# Fitting a minibinder to the strands and helix of a YbjN domain

The surface this binder covers is a patchwork of strands, loops and a stretch of helix, with aromatic side chains scattered among polar and acidic ones. It belongs to a YbjN domain-containing protein from the Erythrobacter/Porphyrobacter group, and the binder is a helical miniprotein of 75 residues. All structures and changes in binding here are computed, not measured.

Target sequence: MKHLGVFGALAAPLALSLGGPAAAQDTAPLGTFSRADLLTALDAIEASHDELADSRSINVTFATGLYANALLLACTDDDLEAECLGTSLLATFNREGRTEAEVAEAINAYNYRENFGRAYIDPEGTISVRLYIIADGGISRENYRRQIELWESSLNDFFDYLYGEEESEEEATGDEA

Starting binder: MDLSGLSEEEKAYFARLAEVAKELGKPKLIRKMLYSGNSEEHIKRQIKKIKDEVGDNPTEQEIRDALKQYVEKFS

The two are predicted to dock like this:
């Protein structure tokens, strides 16, 4: 008499319960940003991230080598990063001998040529480029990632506006000059 | 490469990294890592971070291996 290999298809209902919130986050618009949402977006553009023990700021190093800080803002609880409505990205740059006129020219070039942030000198004289992304009204994870990616691309343009061209790109040297 | 404000040892270290990065087709990589910050404190933190990843006295191959992830994305 029989053996019964009863396969429980019962895991499907429990799996749906456990997977529901994660699946919804993967496809549903974001109404707030969590730290996990931000880190996932950074991972998707292959940016590395370091978290400091004493700071909510996230140190971001993009694949191009450029560095920025990310911070969730407009939270109902800052320490828990609960229900944050904003993501702030800030890149700062060393002056490295650039004159005030050269810095102002780079800032102006960025602000009129680029569409994804603003450049400025802060009250302490720090050369800064910032993006602020809101979740209000809903934002897809794809849109969130894409905004960060496009802003990072603009930072590379700002680098060139500020420091100028120094060496040829690979394409220029690939001709065996 | 000209990284003013660094010690002679730091300049030599980053000159070697920049030379390998240039051979890999990314001549701006090391400057981007160091100059995208506003203070000596940032530069010191980036130096430590890079040395933790690459090594204090790396071979040329160790430098290539460490920088390869940036080259493939940077193409």
């Amino acid at each position: 008499m029989k053996h019964l290999g009863v396969f429980g298809a019962l895991a499907a209902p429990l799996a749906l319960s456990l997977g529901g919130p994660a699946a919804a986050q993967d496809t549903a618009p974001l109404g707030t940003f969590s730290r996990a949402d931000l880190l996932t977006a950074l991972d998707a553009i292959e940016a590395s991230h370091d978290e400091l023990a004493d700071s909510r700021s996230i140190n971001v190093t993009f694949a191009t080598g450029l560095y920025a800080n990310a911070l969730l803002l407009a939270c109902t609880d800052d320490d828990l990063e609960a229900e944050c409505l904003g993501t702030s990205l800030l890149a700062t740059f060393n002056r490295e001998g650039r004159t005030e006129a050269e810095v102002a020219e780079a800032i102006n070039a960025y602000n009129y040529r680029e569409n994804f942030g603003r450049a400025y000198i802060d009250p302490e004289g720090t050369i800064s480029v910032r993006l602020y992304i809101i979740a209000d009204g809903g934002i897809s994870r794809e849109n969130y990632r894409r905004q960060i990616e496009l802003w990072e691309s603009s930072l590379n343009d700002f680098f060139d506006y500020l420091y100028g061209e120094e060496e040829s790109e690979e394409e220029a040297t690939g001709d065996e000059a | 490469m000209d990284l003013s404000g660094l010690s002679e040892e730091e300049k030599a270290y980053f000159a070697r990294l920049a030379e390998v990065a240039k051979e890999l087709g990314k001549p701006k990589l090391i400057r981007k890592m160091l100059y995208s910050g506003n203070s000596e404190e940032h530069i010191k933190r980036q130096i430590k971070k890079i040395k933790d990843e690459v090594g204090d006295n790396p071979t040329e191959q160790e430098i290539r291996d460490a920088l390869k992830q940036y080259v493939e994305k940077f193409s």

The binder's second helix lies against the target's Gly65, Leu66, Phe159 and Tyr163. The following loop pairs its backbone with the target's Thr92 and Asn94, and the third helix faces the target's Asp50, Thr61 and Tyr67. Each round mutates the best design so far.

## Around the target's Thr64 and Gly65

Round 1 makes Lys32→Arg in the binder's second helix. The lysine rests on the target's Gly65, Leu66 and Phe159 and hydrogen-bonds to its Asn156. The complex with this mutation is likely looser than with the starting design. Arginine keeps those partners and adds the target's Thr64, but the binder shifts. Its broader tip may not fit without displacing the rest of the interface.

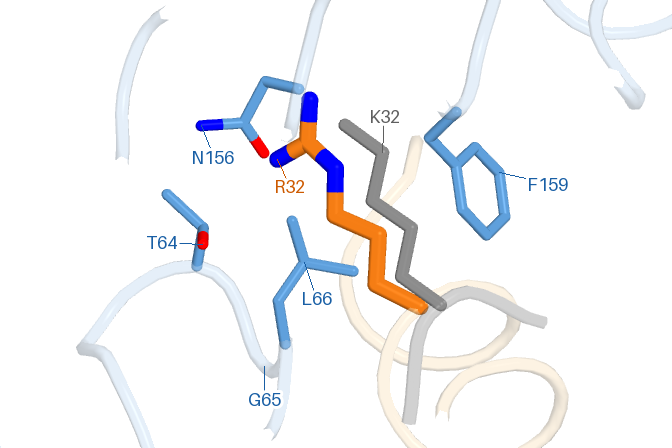
Lys32→Arg beside the target's Thr64, Gly65, Leu66, Asn156 and Phe159, with the old side chain gray, the new one orange and target residues blue. Here and below, any dashes link polar atoms that lie close in one sampled model; the description keeps to bonds found in a majority of the models.

Round 2 tries Lys73→Thr in the fourth helix, where the lysine touches the target's Glu46 and Ala63 and hydrogen-bonds to the Glu46 backbone. Should this mutation be made, recognition of the target is predicted to continue much as before. Threonine settles against the target's Thr64 instead, suggesting that the reach to Glu46 is dispensable. The starting design stays.

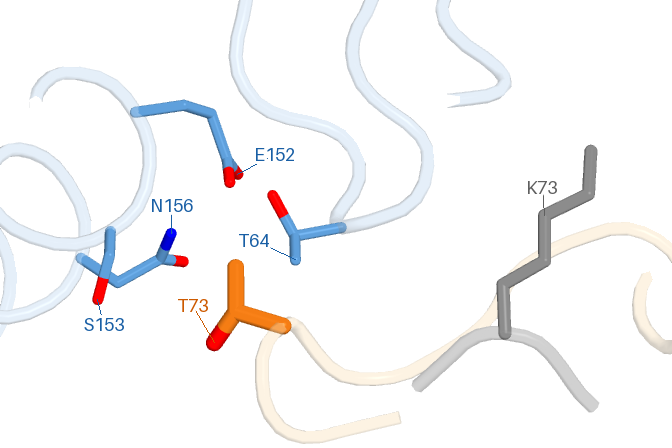
Lys73→Thr near the target's Thr64, Glu152, Ser153 and Asn156, with the old binder overlaid on the new pose.

## Behind the binding face

Round 3 makes Ile43→Met in the third helix, at a residue that only grazes the target's Asn94. Relative to the starting design, this strengthens the predicted association. Methionine has no lasting contact with the target, but the binder's Val71 gains a backbone hydrogen bond to the target's Ala63, while its Met33 loses one to Gly65. The effect is presumably indirect, and Met43 carries forward.

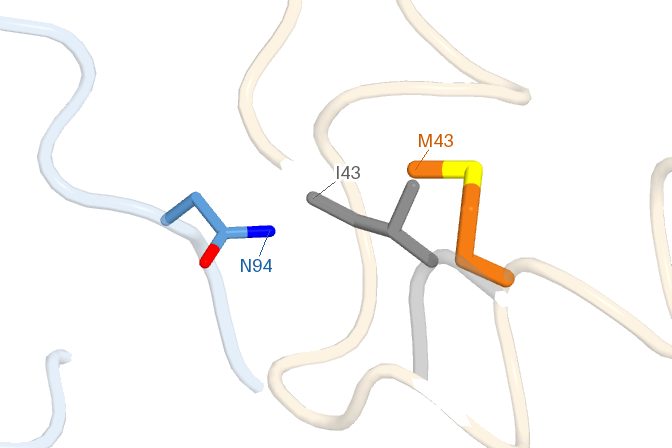
Ile43→Met beside the target's Asn94.

Round 4 brings Arg16→Leu to the first helix, where the arginine has no regular partner on the target. The variant's modelled binding outperforms the best design so far. Leucine also stays clear of the target, yet the binder repositions. Its Arg31, Lys32 and Tyr35 gain hydrogen bonds to the target's Gly164, Thr64 and Tyr163 respectively, while its Lys28 gives up a salt bridge to Asp160. Leucine may alter how the binder's helices pack together. It is kept.

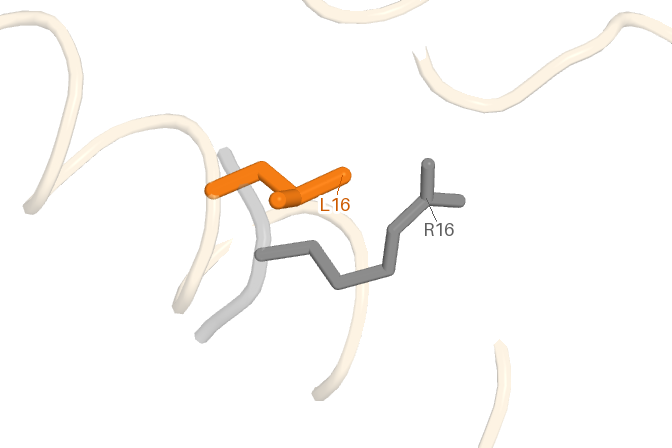
Arg16→Leu, with the old binder overlaid on the new pose and no target residue near enough to draw.

## The second helix and its surroundings

Round 5 combines Lys22→Glu in the first helix with Ser36→Lys in the loop after the second. Lys22 is away from the interface, while Ser36 lies on the target's Tyr67 and bonds through its backbone to Tyr67 and Asn94. The resulting complex is likely much looser than with the best design so far. Lys36 keeps those bonds and extends over the target's Leu66 and Phe93, while the binder's Arg31 loses its bonds to the backbone of Tyr163 and Gly164. A long, charged side chain may suit that hydrophobic spot poorly, but Glu22 could also be responsible.

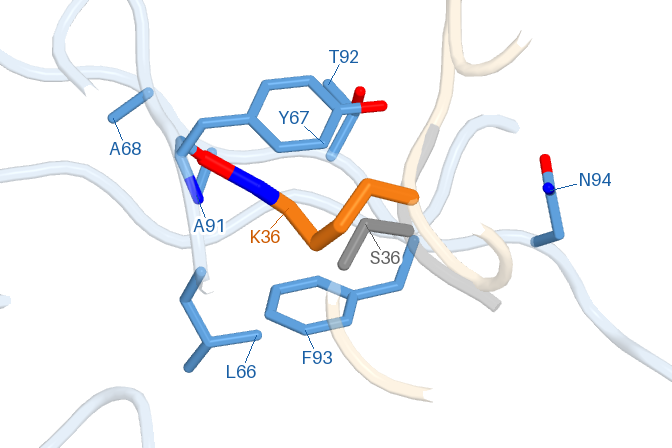
Ser36→Lys among the target's Leu66, Tyr67, Thr92, Phe93 and Asn94.

Round 6 tests Tyr35→Arg at the end of the second helix. The tyrosine nestles against the target's Glu96, Phe159 and Tyr163, with its backbone bonded to Asn94 and Tyr163. With this mutation, recognition is expected to deteriorate. Arginine forms a salt bridge with Glu96, but also comes close to the target's Arg98, and the binder's Arg31 loses its hold on Phe159 and the nearby backbone. Repulsion and that disturbance may outweigh the new charge pair.

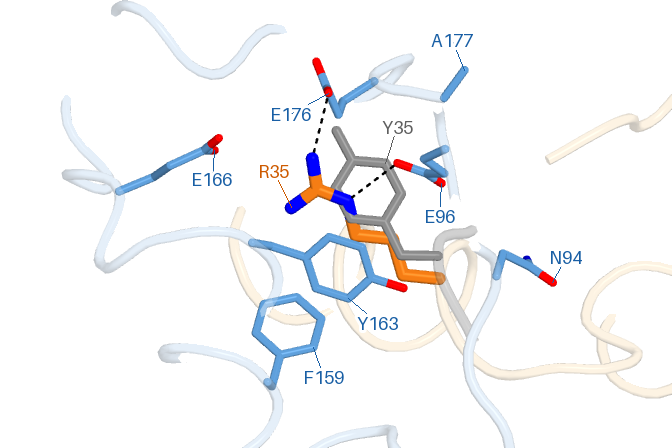
Tyr35→Arg beside the target's Asn94, Glu96, Phe159, Tyr163 and Glu166.

Round 7 makes Lys51→Ala, at a third-helix position with no persistent target contact. Relative to the best design so far, it greatly weakens the predicted association. Alanine makes no contact either, though hydrogen bonds from the binder's Lys32, Tyr35 and Ser36 disappear or rearrange. The contacts do not readily explain so large a drop; the lysine may support the binder's own structure.

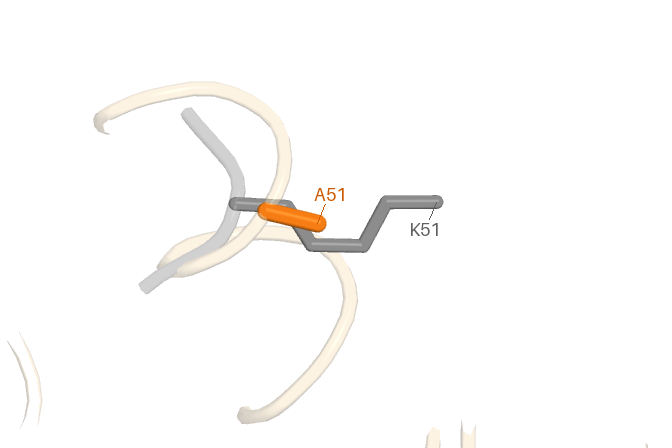
Lys51→Ala, with no target residue close enough to show.

Round 8 pairs Met33→Val with Tyr35→Phe in the second helix. Met33 just brushes the target's Tyr67, and Tyr35 sits against its Glu96, Phe159 and Tyr163. The variant's computed binding falls far short of the best design so far. Phe35 keeps those neighbours and Val33 makes a backbone bond to Tyr67, but the binder's Lys32 loses touch with the target's Thr64 and Gly65. Branched valine is a poor helix former, and phenylalanine lacks tyrosine's hydroxyl. Either could matter, and this round cannot separate them.

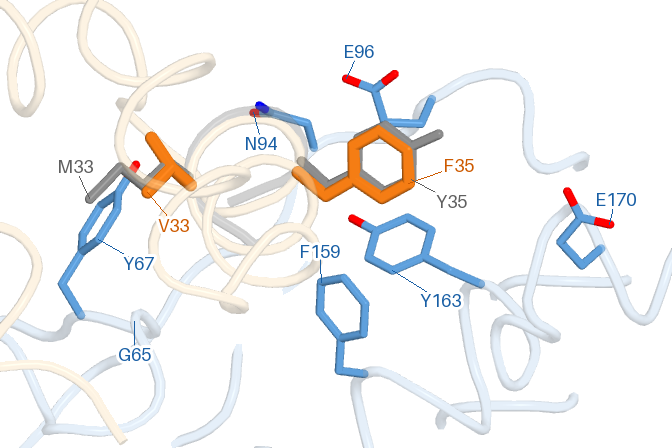
Met33→Val and Tyr35→Phe near the target's Gly65, Tyr67, Asn94, Glu96, Phe159 and Tyr163.

Round 9 joins Leu24→Glu in the first helix with Met43→Ile, which restores the original third-helix residue. Neither position is in steady contact with the target. This complex is likely tighter than with the best design so far. The new side chains also stay off the target, so the contacts offer no explanation, and neither mutation can take sole credit. Both carry forward alongside Leu16.

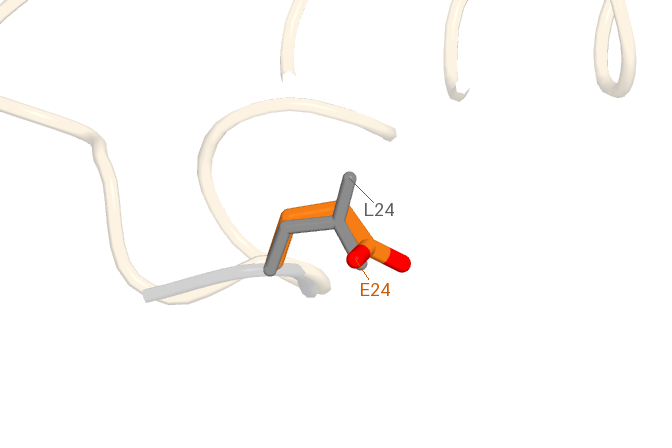
Leu24→Glu, with no target residue within drawing range.

Round 10 tries Tyr35→Lys, again replacing the ring that meets the target's Glu96, Phe159 and Tyr163. Recognition is predicted to remain about the same. Lysine preserves the packing and backbone bonds and adds a salt bridge to Glu96, without arginine's close approach to the target's Arg98. Its hydrocarbon stem seems able to stand in for the ring. Tyr35 stays.

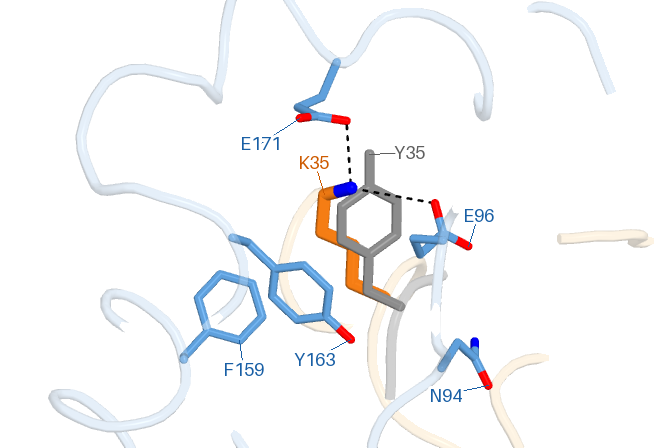
Tyr35→Lys beside the target's Asn94, Glu96, Phe159 and Tyr163.

## Across the target's strands

Round 11 makes Lys49→Ala in the third helix, where the lysine forms a salt bridge with the target's Asp50. Relative to the best design so far, this weakens the modelled association. Alanine is uncharged and too short to reach the target, so the lost charge pair is the likely cause.

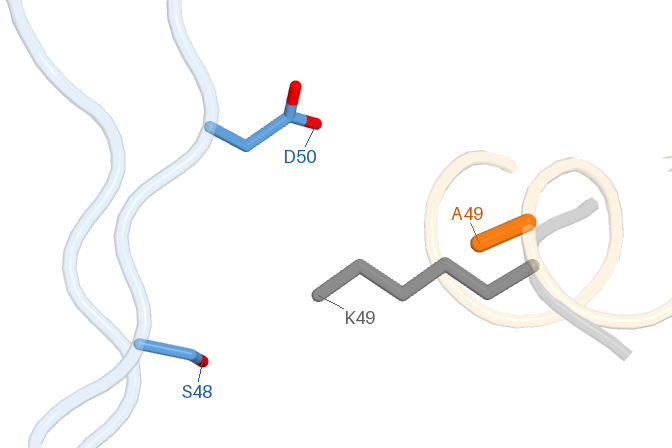
Lys49→Ala opposite the target's Ser48 and Asp50.

Round 12 tests His42→Gln in the same helix. The histidine lies against the target's Thr61 and Tyr67. The variant's predicted binding is far below that of the best design so far. Glutamine still touches Tyr67 and gains a hydrogen bond to the target's Asn59, but leaves Thr61. The binder's Tyr35 and Ser36 also lose backbone bonds to Asn94 and Tyr67. The flat ring probably seats this region better than a flexible amide does.

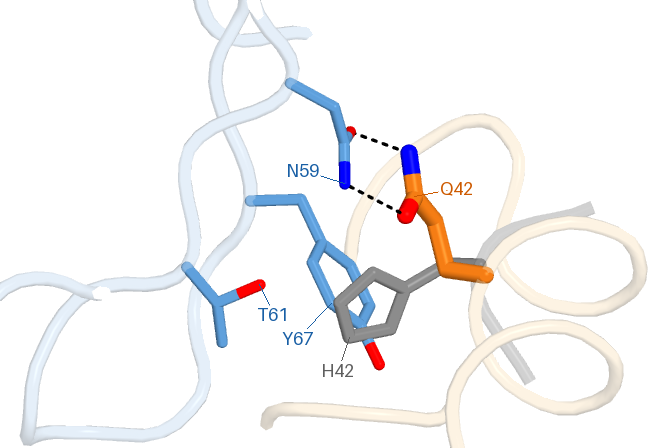
His42→Gln among the target's Asn59, Thr61 and Tyr67.

Round 13 combines Gly37→Ser with His42→Gln. The loop glycine bonds through its backbone to the target's Tyr67 and Thr92, while the histidine rests on Thr61 and Tyr67. The complex is likely much looser than with the best design so far. Serine adds packing and a hydrogen bond at Thr92 but drops the bond to Tyr67, and glutamine again trades Thr61 for Asn59. Since Gln42 alone produces a large predicted loss, we learn only that serine does not rescue it.

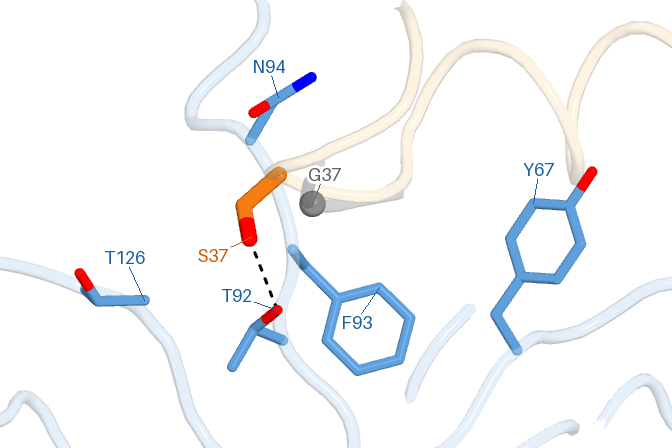
Gly37→Ser near the target's Tyr67, Thr92, Phe93, Asn94 and Thr126.

## The edges of the interface

Round 14 makes Met1→Asp at the binder's N-terminus, which only skims the target's Glu96. Should it be made, recognition is expected to be essentially unaltered. Aspartate makes no stable contact, and the binder's Arg31 comes away from the target's Glu166. Both contacts appear to count for little, and Met1 stays.

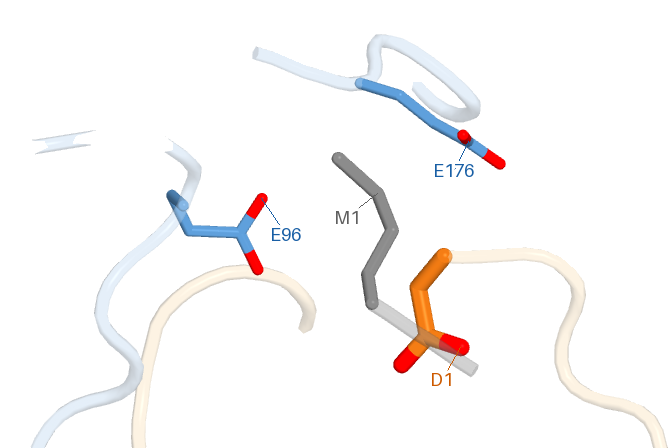
Met1→Asp near the target's Glu96 and Glu176.

Round 15 tries Leu29→Met in the second helix, where leucine lightly touches the target's Gly65. Relative to the best design so far, the predicted association weakens. Methionine grazes both Thr64 and Gly65, and new hydrogen bonds appear elsewhere, but the binder's Lys32 loses its bond to the Thr64 backbone. The longer side chain may unsettle this corner.

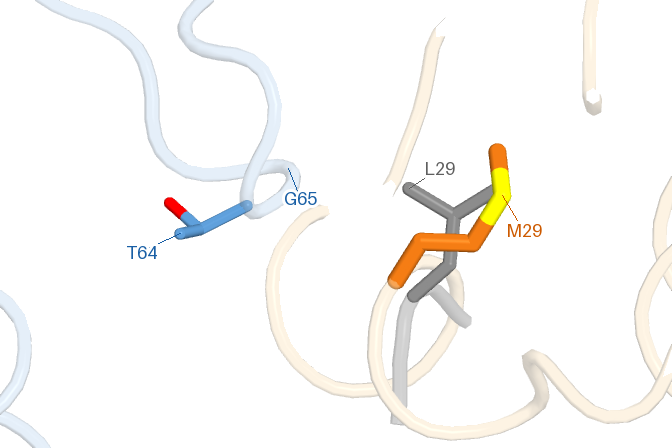
Leu29→Met beside the target's Thr64 and Gly65.

Round 16 makes Ser75→Ala at the binder's C-terminus, whose backbone pairs with that of the target's Ala63. The variant's computed binding parallels the best design so far. Alanine keeps the same bond, which suggests that the hydroxyl contributes little. Ser75 stays.

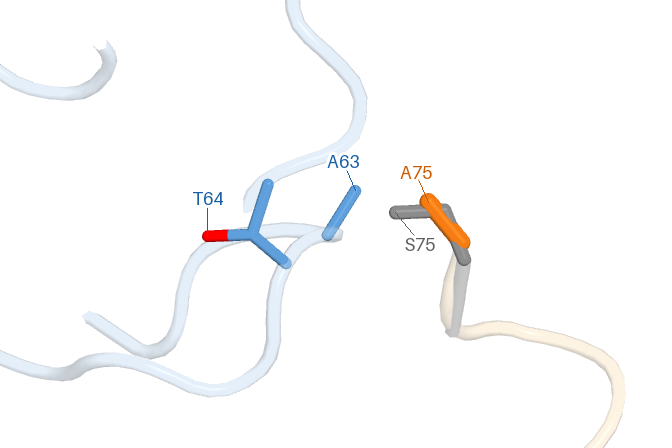
Ser75→Ala beside the target's Ala63 and Thr64.

## What this target wants

The best design overall comes from round 9. It differs from the start only by Arg16→Leu and Leu24→Glu, yet is predicted to bind far better, with a confidently modelled interface.

Final binder: MDLSGLSEEEKAYFALLAEVAKEEGKPKLIRKMLYSGNSEEHIKRQIKKIKDEVGDNPTEQEIRDALKQYVEKFS

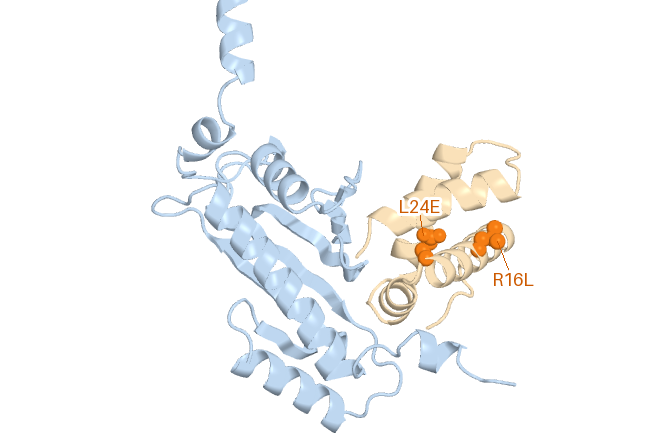
The final complex, with the target pale blue, the binder pale orange and the side chains that differ from the start as orange spheres.

The predictions favor keeping the binder's main contacts: lysine at 32 across the target's Gly65, Leu66 and Phe159, the histidine ring at 42 on Thr61 and Tyr67, and a positive charge at 49 opposite Asp50. Position 35 takes tyrosine or lysine, both long enough to lie along the target's Phe159 and Tyr163. The binder's backbone from 34 to 37 bonds to the target's Tyr67, Thr92 and Asn94, and the small Ser36 and Gly37 remain the safer choices, though neither is tested alone. The binder's Arg31 and Phe74 also hold the target in the model, but are untested.

The predictions disfavor arginine at 32 or 35, glutamine at 42, methionine at 29 and alanine at 49 or 51, and an extra contact is no guarantee of a gain. Binder positions 1, 73 and 75 tolerate the substitutions tried. Every predicted improvement comes from residues with little or no target contact, so the supporting helices deserve attention, with Leu16 and the combination of Glu24 and Ile43 favored.